Target, an HNH nuclease domain-containing protein from Methanomicrobia: MDKEAYKKTLNKQKRNRKTSLCCVICGEDDPDVIEMHHPYGRNNSDQVQPLCKNCHSKITREQNKLSPKARSGNASPEQKRAFQIVSIGALLTELGTQLIDVGNEMMQNV

Starting minibinder: GYDYDKALKEHNKIADEMEDEVINSKKSKSEKVIILIKFIIGFLFFVIIIPELIDSIKDEEERKKAERFFDEVSVDTLERMFRMVNAIKKQQ

Predicted structure:
Amino acid sequence: MDKEAYKKTLNKQKRNRKTSLCCVICGEDDPDVIEMHHPYGRNNSDQVQPLCKNCHSKITREQNKLSPKARSGNASPEQKRAFQIVSIGALLTELGTQLIDVGNEMMQNV
Amino acid sequence: GYDYDKALKEHNKIADEMEDEVINSKKSKSEKVIILIKFIIGFLFFVIIIPELIDSIKDEEERKKAERFFDEVSVDTLERMFRMVNAIKKQQ
């Protein structure tokens, strides 16, 4: 997706929720490393969010463990729900990593 | 039917207030972590409860509207969590 298509997609989403042009997970803002990610996959949702290549690969590593059929438009309703749960789980795992970092930093200052 | 536009506005109001308290207030890191944890707990209830309610909707068009609402709120909520934790990490 070229940069102008990304901007149009993000502008549509901003009418319904706040979306930034930097990586949702880590805050990386170099546009050359930002990719548009479907957090629930194309088979469940049109929602996109910006992720840097590093964070994008961490999330897709979990999503890609599912079969190609389960990730496709031919997935059953049950497969689409499972893919959605895996996708949420992957994002929550990265949030957990960030919280651990916060706690470790707080311990260094005590 | 159910007014998803009103529900989305209510979500945005509450989420904006909690995110603003983390990003812009003078509270300590510890106080802001507590706010973020409360926000995360609310999200966990949302992702446990709402899919079951959606799966019980018999009318296909209404179920699709509920799924879109779930997708929008859950993605928005997750993005806010990351903005909040990143702001806490950068605070001195």
């Amino acid at each position: 997706m070229d940069k102008e298509a990304y901007k149009k997609t993000l502008n549509k989403q901003k009418r319904n929720r706040k979306t930034s042009l930097c990586c949702v997970i880590c805050g990386e803002d170099d546009p050359d490393v930002i990719e548009m990610h479907h957090p629930y996959g194309r088979n469940n949702s049109d929602q996109v969010q910006p992720l840097c290549k590093n964070c994008h690969s961490k999330i897709t590593r979990e999503q890609n463990k599912l079969s190609p059929k389960a990730r496709s438009g031919n997935a059953s309703p049950e497969q689409k729900r499972a893919f959605q749960i895996v996708s949420i789980g992957a994002l929550l795992t990265e949030l957990g990593t960030q919280l651990i970092d916060v706690g470790n930093e707080m311990m260094q200052n005590v | 039917g159910y007014d998803y536009d009103k529900a989305l506005k209510e979500h945005n109001k509450i989420a904006d207030e909690m995110e603003d308290e983390v990003i812009n207030s003078k509270k300590s890191k510890s106080e802001k972590v507590i706010i973020l944890i409360k926000f995360i707990i609310g999200f966990l209830f949302f992702v446990i409860i709402i899919p079951e309610l959606i799966d019980s909707i018999k009318d296909e068009e209404e179920r699709k509207k509920a799924e879109r609402f779930f997708d929008e709120v859950s993605v928005d909520t997750l993005e806010r969590m990351f903005r909040m934790v990143n702001a806490i990490k950068k605070q001195q």

All structures and binding outcomes described here were computed rather than measured.

## Mutant 1: position 72

In the binder's third helix, glutamate 72, which only grazed target Gln47, was changed to isoleucine. Predicted affinity rose, and this mutant became the template for further substitutions. Ile72 also just grazed Gln47, while binder Val47 gained packing against target Ile88. A compact, uncharged side chain may suit this edge of the interface.

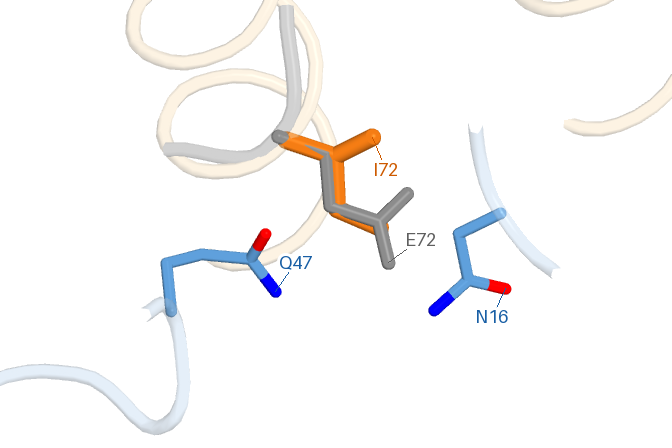
Glutamate 72 (gray) to isoleucine (orange), with target Asn16 and Gln47 (blue). Dashes in these pictures mark polar contacts in a single prediction; some don't hold up in repeat predictions, and the text doesn't count them.

## Mutant 2: position 83

Arginine 83, a third-helix residue with no stable target contact, became threonine. Predicted affinity was essentially unchanged, and the template stayed. Thr83 found no partner either, which probably explains the indifference.

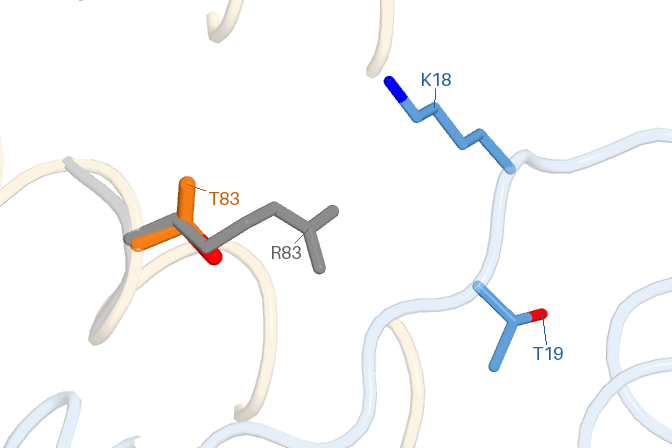
Arginine 83 to threonine, with target Lys18 and Thr19.

## Mutant 3: position 52

Glutamate 52, in the second helix and without a lasting target contact, was changed to proline. The substitution was predicted to improve binding and was kept. Pro52 did not engage the target, but binder Glu67 gained a hydrogen bond to target Gln84. The benefit was presumably indirect, perhaps through a restricted local backbone.

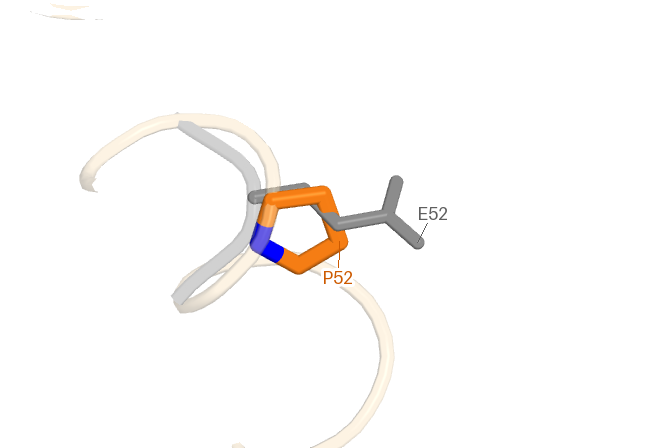
Glutamate 52 to proline, with no target residue near enough to draw.

## Mutant 4: positions 70, 75 and 89

Three third-helix substitutions came together: phenylalanine 70 to serine, valine 75 to methionine and lysine 89 to alanine. Phe70 had rested against target Gln84, and Val75 against target Pro39, Tyr40 and Gln47. Lys89 had formed a salt bridge with target Asp101 and touched Val102.

Predicted affinity was lower, so the template stood. Ser70 lost contact and Ala89 only brushed target Val102 and Glu105, while Met75 kept valine's partners and added a backbone hydrogen bond to target Gln49. Binder Glu67 lost its links to target Arg81 and Gln84, and binder Arg68 its salt bridge to target Asp46. Lost packing and charge pairing probably contributed, though no single substitution could be blamed.

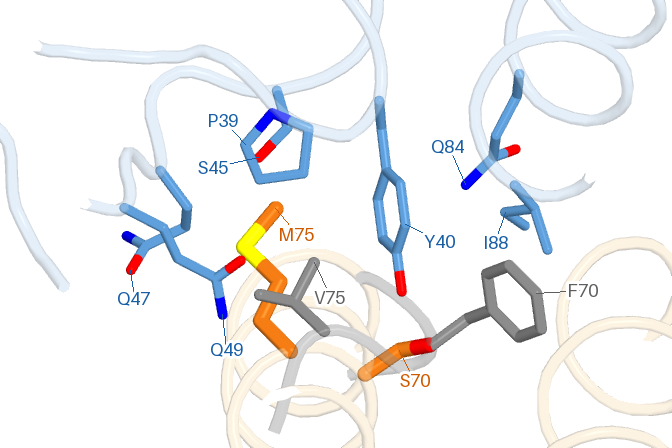
Valine 75 to methionine and phenylalanine 70 to serine, with target residues including Pro39, Tyr40, Gln47 and Gln84.

## Mutant 5: positions 70, 72 and 82

This third-helix mutant combined phenylalanine 70 to glutamate, isoleucine 72 to glutamate and phenylalanine 82 to leucine. Phe70 had touched target Gln84, Ile72 had grazed target Gln47, and Phe82 had nestled among target Val24, Ile25, Leu91, Glu94, Leu95 and Gln98.

The set was predicted to impair binding severely and was dropped. The binder could not be placed reliably, leaving no contacts to interpret. Charging two nonpolar positions while shrinking a third plausibly removed too much hydrophobic surface.

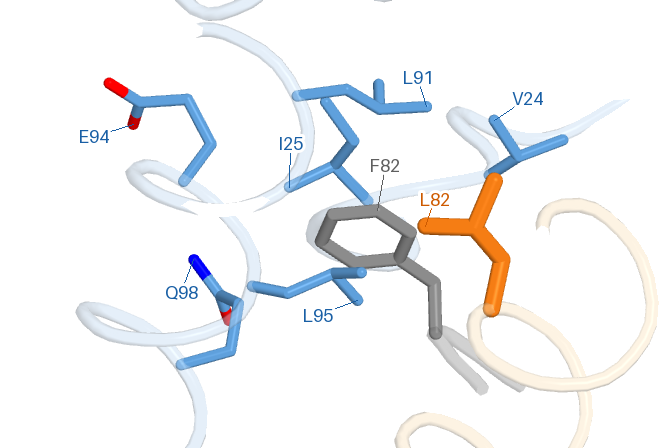
Phenylalanine 82 to leucine, with target residues including Val24, Ile25, Leu91 and Leu95.

## Mutant 6: position 82

Phenylalanine 82, seated in that largely hydrophobic pocket, was changed to asparagine on its own. Predicted affinity fell far below that of the template, which was retained. Asn82 touched target Val24 and Ile25 and hydrogen-bonded to the Val24 backbone, but no longer reached the helical side of the pocket. Elsewhere, links to target Tyr40, Asp46 and Gln84 were lost and others to Met1 appeared. A small polar side chain apparently could not replace the ring's packing.

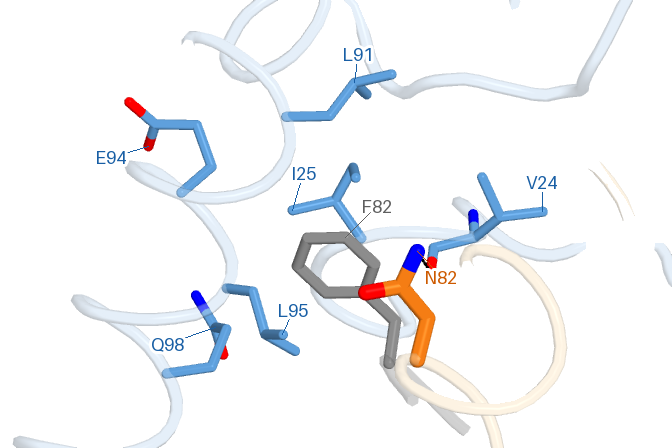
Phenylalanine 82 to asparagine, with target residues including Val24, Ile25, Leu91 and Leu95.

## Mutant 7: position 51

Proline 51, which lay against target Arg81 from the second helix, became phenylalanine. Predicted affinity was higher, making this the new template. Phe51 kept Arg81 and also reached target Ile85. Binder Phe70 and Leu78 took up contacts with target Ile88 and Leu92, respectively, as binder Val47 and Phe43 gave them up. The larger ring likely covered more nonpolar surface on the target helix.

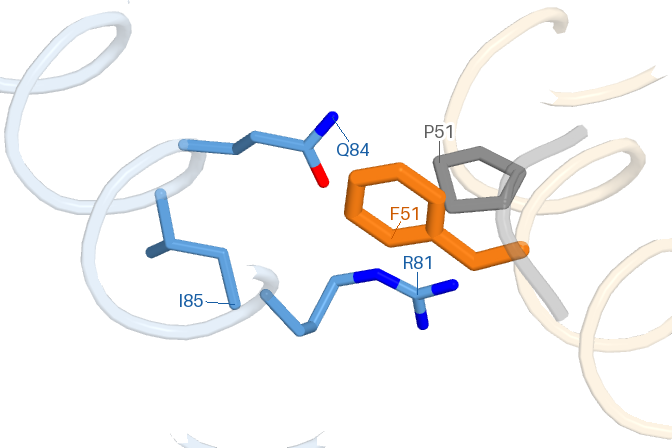
Proline 51 to phenylalanine, with target Arg81, Gln84 and Ile85.

## Mutant 8: position 43

In the second helix, phenylalanine 43, packed against target Ile88, was changed to tyrosine. This was predicted to impair binding and was not kept. Tyr43 only skimmed target Tyr40 and Ile88, although binder Phe51 and Ser74 gained packing on target Gln84 and Tyr40, respectively. The added hydroxyl may have been poorly accommodated beside a hydrophobic surface.

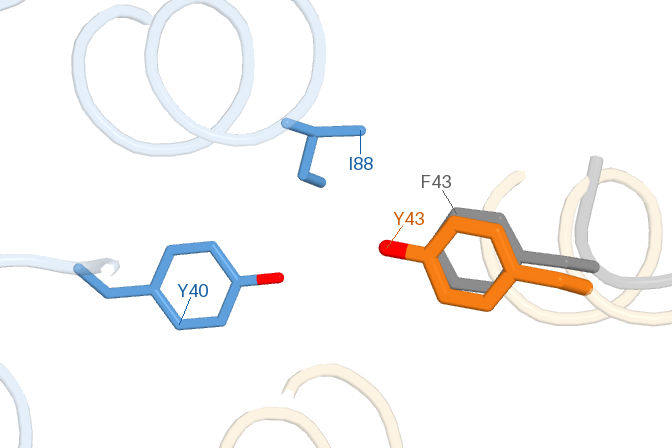
Phenylalanine 43 to tyrosine, with target Tyr40 and Ile88.

## Mutant 9: positions 4, 66 and 68

Tyrosine 4 to histidine in the first helix accompanied alanine 66 to tyrosine and arginine 68 to glutamine in the third. None of the old residues consistently touched the target in this template. Predicted affinity stayed about level, and the substitutions were left behind. The replacements also lacked stable contacts, suggesting tolerant positions.

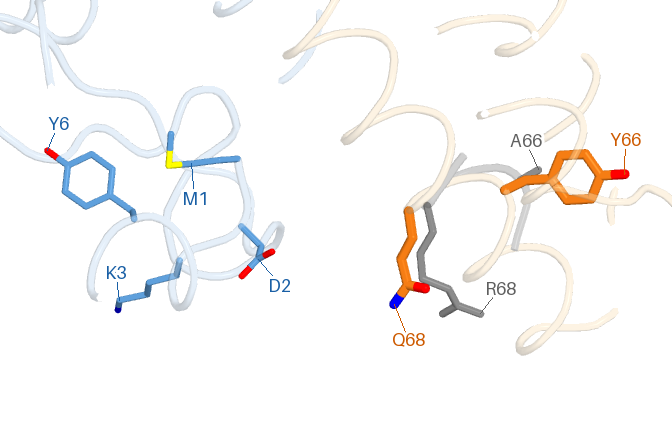
Arginine 68 to glutamine and alanine 66 to tyrosine, with target Met1, Asp2, Lys3 and Tyr6.

## Mutant 10: position 72

Isoleucine 72, in glancing contact with target Gln47, became tryptophan. Predicted affinity dropped, so isoleucine stayed. Trp72 still only grazed Gln47, and binder Lys89 added packing against target Asp101. These contacts did not explain the loss, though the bulky ring may fit this edge less comfortably.

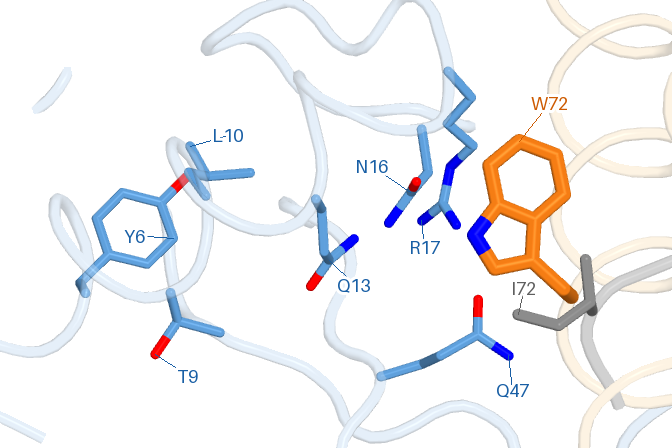
Isoleucine 72 to tryptophan, with target residues including Gln13, Asn16, Arg17 and Gln47.

## Mutant 11: position 69

Phenylalanine 69, which had no persistent target contact, was changed to proline. The mutant was predicted to impair binding greatly and was discarded. No reliable bound arrangement emerged. Proline lacks the backbone amide hydrogen needed within a helix, so it probably disrupted the third helix, which carried most of the interface.

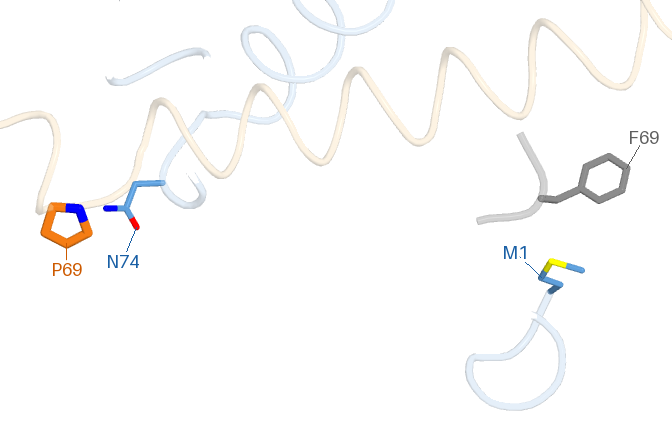
Phenylalanine 69 to proline, overlaid on the earlier design's pose, with target Met1 and Asn74.

## Mutant 12: positions 21, 79 and 86

Glutamate 21 to glutamine in the first helix was combined with glutamate 79 to asparagine and asparagine 86 to arginine in the third. Glu21 had no regular partner, Glu79 had touched target Val24 and hydrogen-bonded to Gln49, and Asn86 had hydrogen-bonded to the backbone of target Ile25.

Together they were predicted to improve binding, and all entered the template. Gln21 remained unengaged, and Asn79 preserved both of glutamate's contacts. Arg86 hydrogen-bonded to the backbone of target Val24 and lay along Cys26 and Gly27. Its longer reach over this loop may have helped, but its contribution was not isolated.

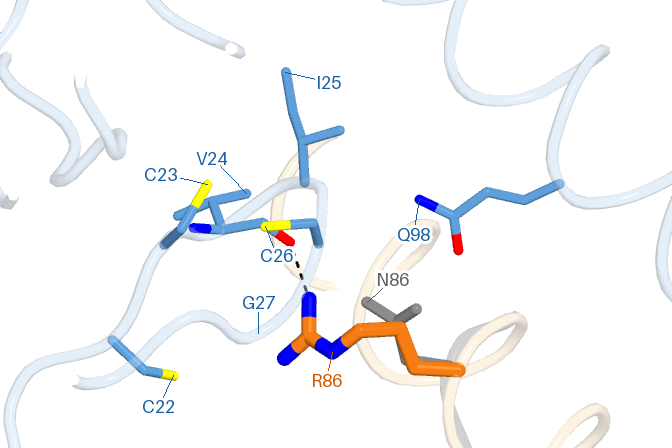
Asparagine 86 to arginine, with target Cys22 through Gly27 and Gln98.

## Mutant 13: position 40

Isoleucine 40, a second-helix residue resting on target Leu95, became methionine. No appreciable change in affinity was predicted, and isoleucine was retained. Met40 reached target Leu99 as well as Leu95, but the cost of ordering a more flexible side chain may have offset that gain.

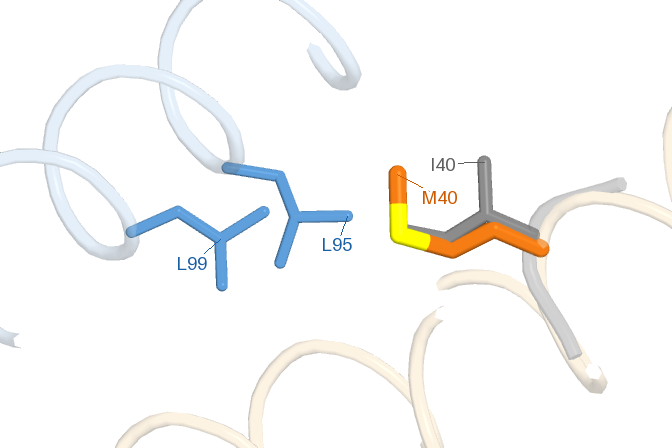
Isoleucine 40 to methionine, with target Leu95 and Leu99.

## Mutant 14: position 82

Phenylalanine 82 to asparagine was repeated in the current template, where the ring touched target Val24, Ile25, Leu91, Glu94 and Leu95. Predicted affinity was again much lower, and Phe82 stayed. Asn82 held only Val24 and Ile25, while binder Lys89 gained a hydrogen bond to target Gln98. The intervening substitutions apparently had not eased the need to fill this pocket.

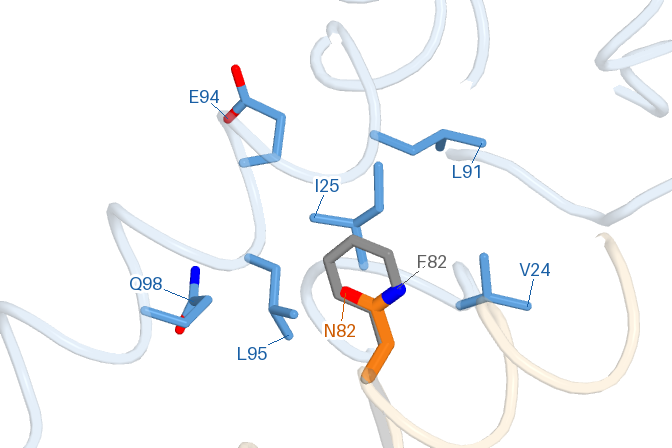
Phenylalanine 82 to asparagine, with target Val24, Ile25, Leu91, Glu94, Leu95 and Gln98.

## Mutant 15: position 67

Glutamate 67 in the third helix, by now without a stable target partner, was changed to phenylalanine. The substitution was predicted to impair binding and was set aside. Phe67 brushed target Gln84, and binder Asp71 gained packing on target Gln47. The contacts offered no clear explanation, though a negative charge near target Arg81 may have been useful.

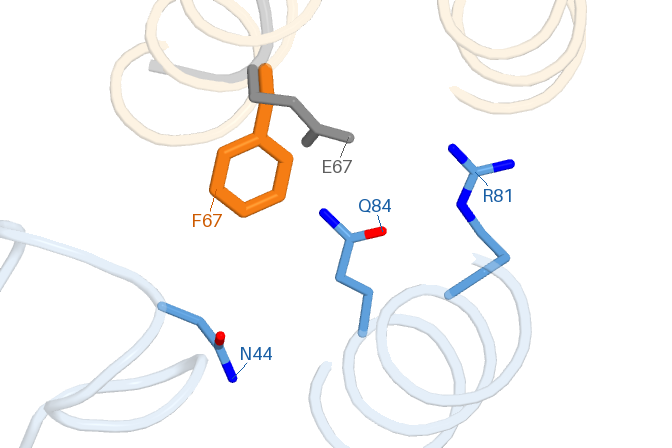
Glutamate 67 to phenylalanine, with target Asn44, Arg81 and Gln84.

## Mutant 16: position 82

Phenylalanine 82, still spanning the target's Val24 loop and Leu91 helix, became tryptophan. Predicted affinity fell sharply, leaving the template unchanged. Trp82 kept most partners and added target Gln98, but lost Leu91. Binder Val85 lost target Leu99, while binder Lys89 gained a hydrogen bond to target Gln98. The larger ring probably could not seat as deeply, suggesting that shape mattered alongside hydrophobicity.

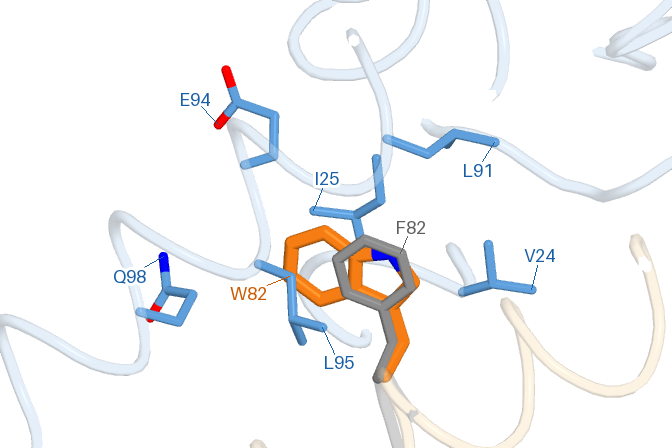
Phenylalanine 82 to tryptophan, with target residues including Val24, Leu91, Leu95 and Gln98.

## Final design

Mutant 12 was the best overall, with far higher predicted affinity than the starting binder and a confidently modelled interface. It carried the new residues Gln21, Phe51, Pro52, Ile72, Asn79 and Arg86.

Final sequence: GYDYDKALKEHNKIADEMEDQVINSKKSKSEKVIILIKFIIGFLFFVIIIFPLIDSIKDEEERKKAERFFDIVSVDTLNRMFRMVRAIKKQQ

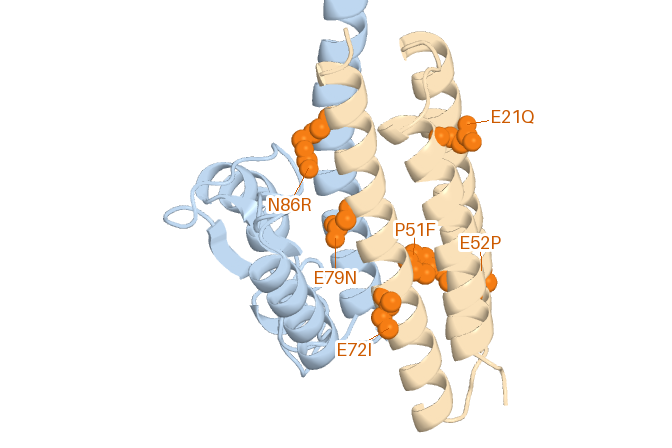
The final complex, with the target pale blue, the binder pale orange and side chains that differ from the start as orange spheres.

## What the predictions favored

The predictions favored hydrophobic side chains along the target's helix: binder Phe51 on target Arg81 and Ile85, Phe43 on target Ile88, Leu78 on target Leu92, and isoleucine or methionine at position 40 on target Leu95. The clearest preference was for binder Phe82, between that helix and the target's Val24 and Ile25.

Around this core, the favored binder had Phe70 and Val75 against target Tyr40, a compact isoleucine at 72 and proline at 52. Binder Asn79 and Arg86 hydrogen-bonded to target Gln49 and the Val24 backbone, while binder Asp55 and Lys89 paired with target Arg81 and Asp101, although none of these polar links was tested alone.

The predictions disfavored a small polar or oversized residue at binder position 82, tyrosine at 43, bulky aromatics at 67 or 72, and proline at 69 within the main binding helix.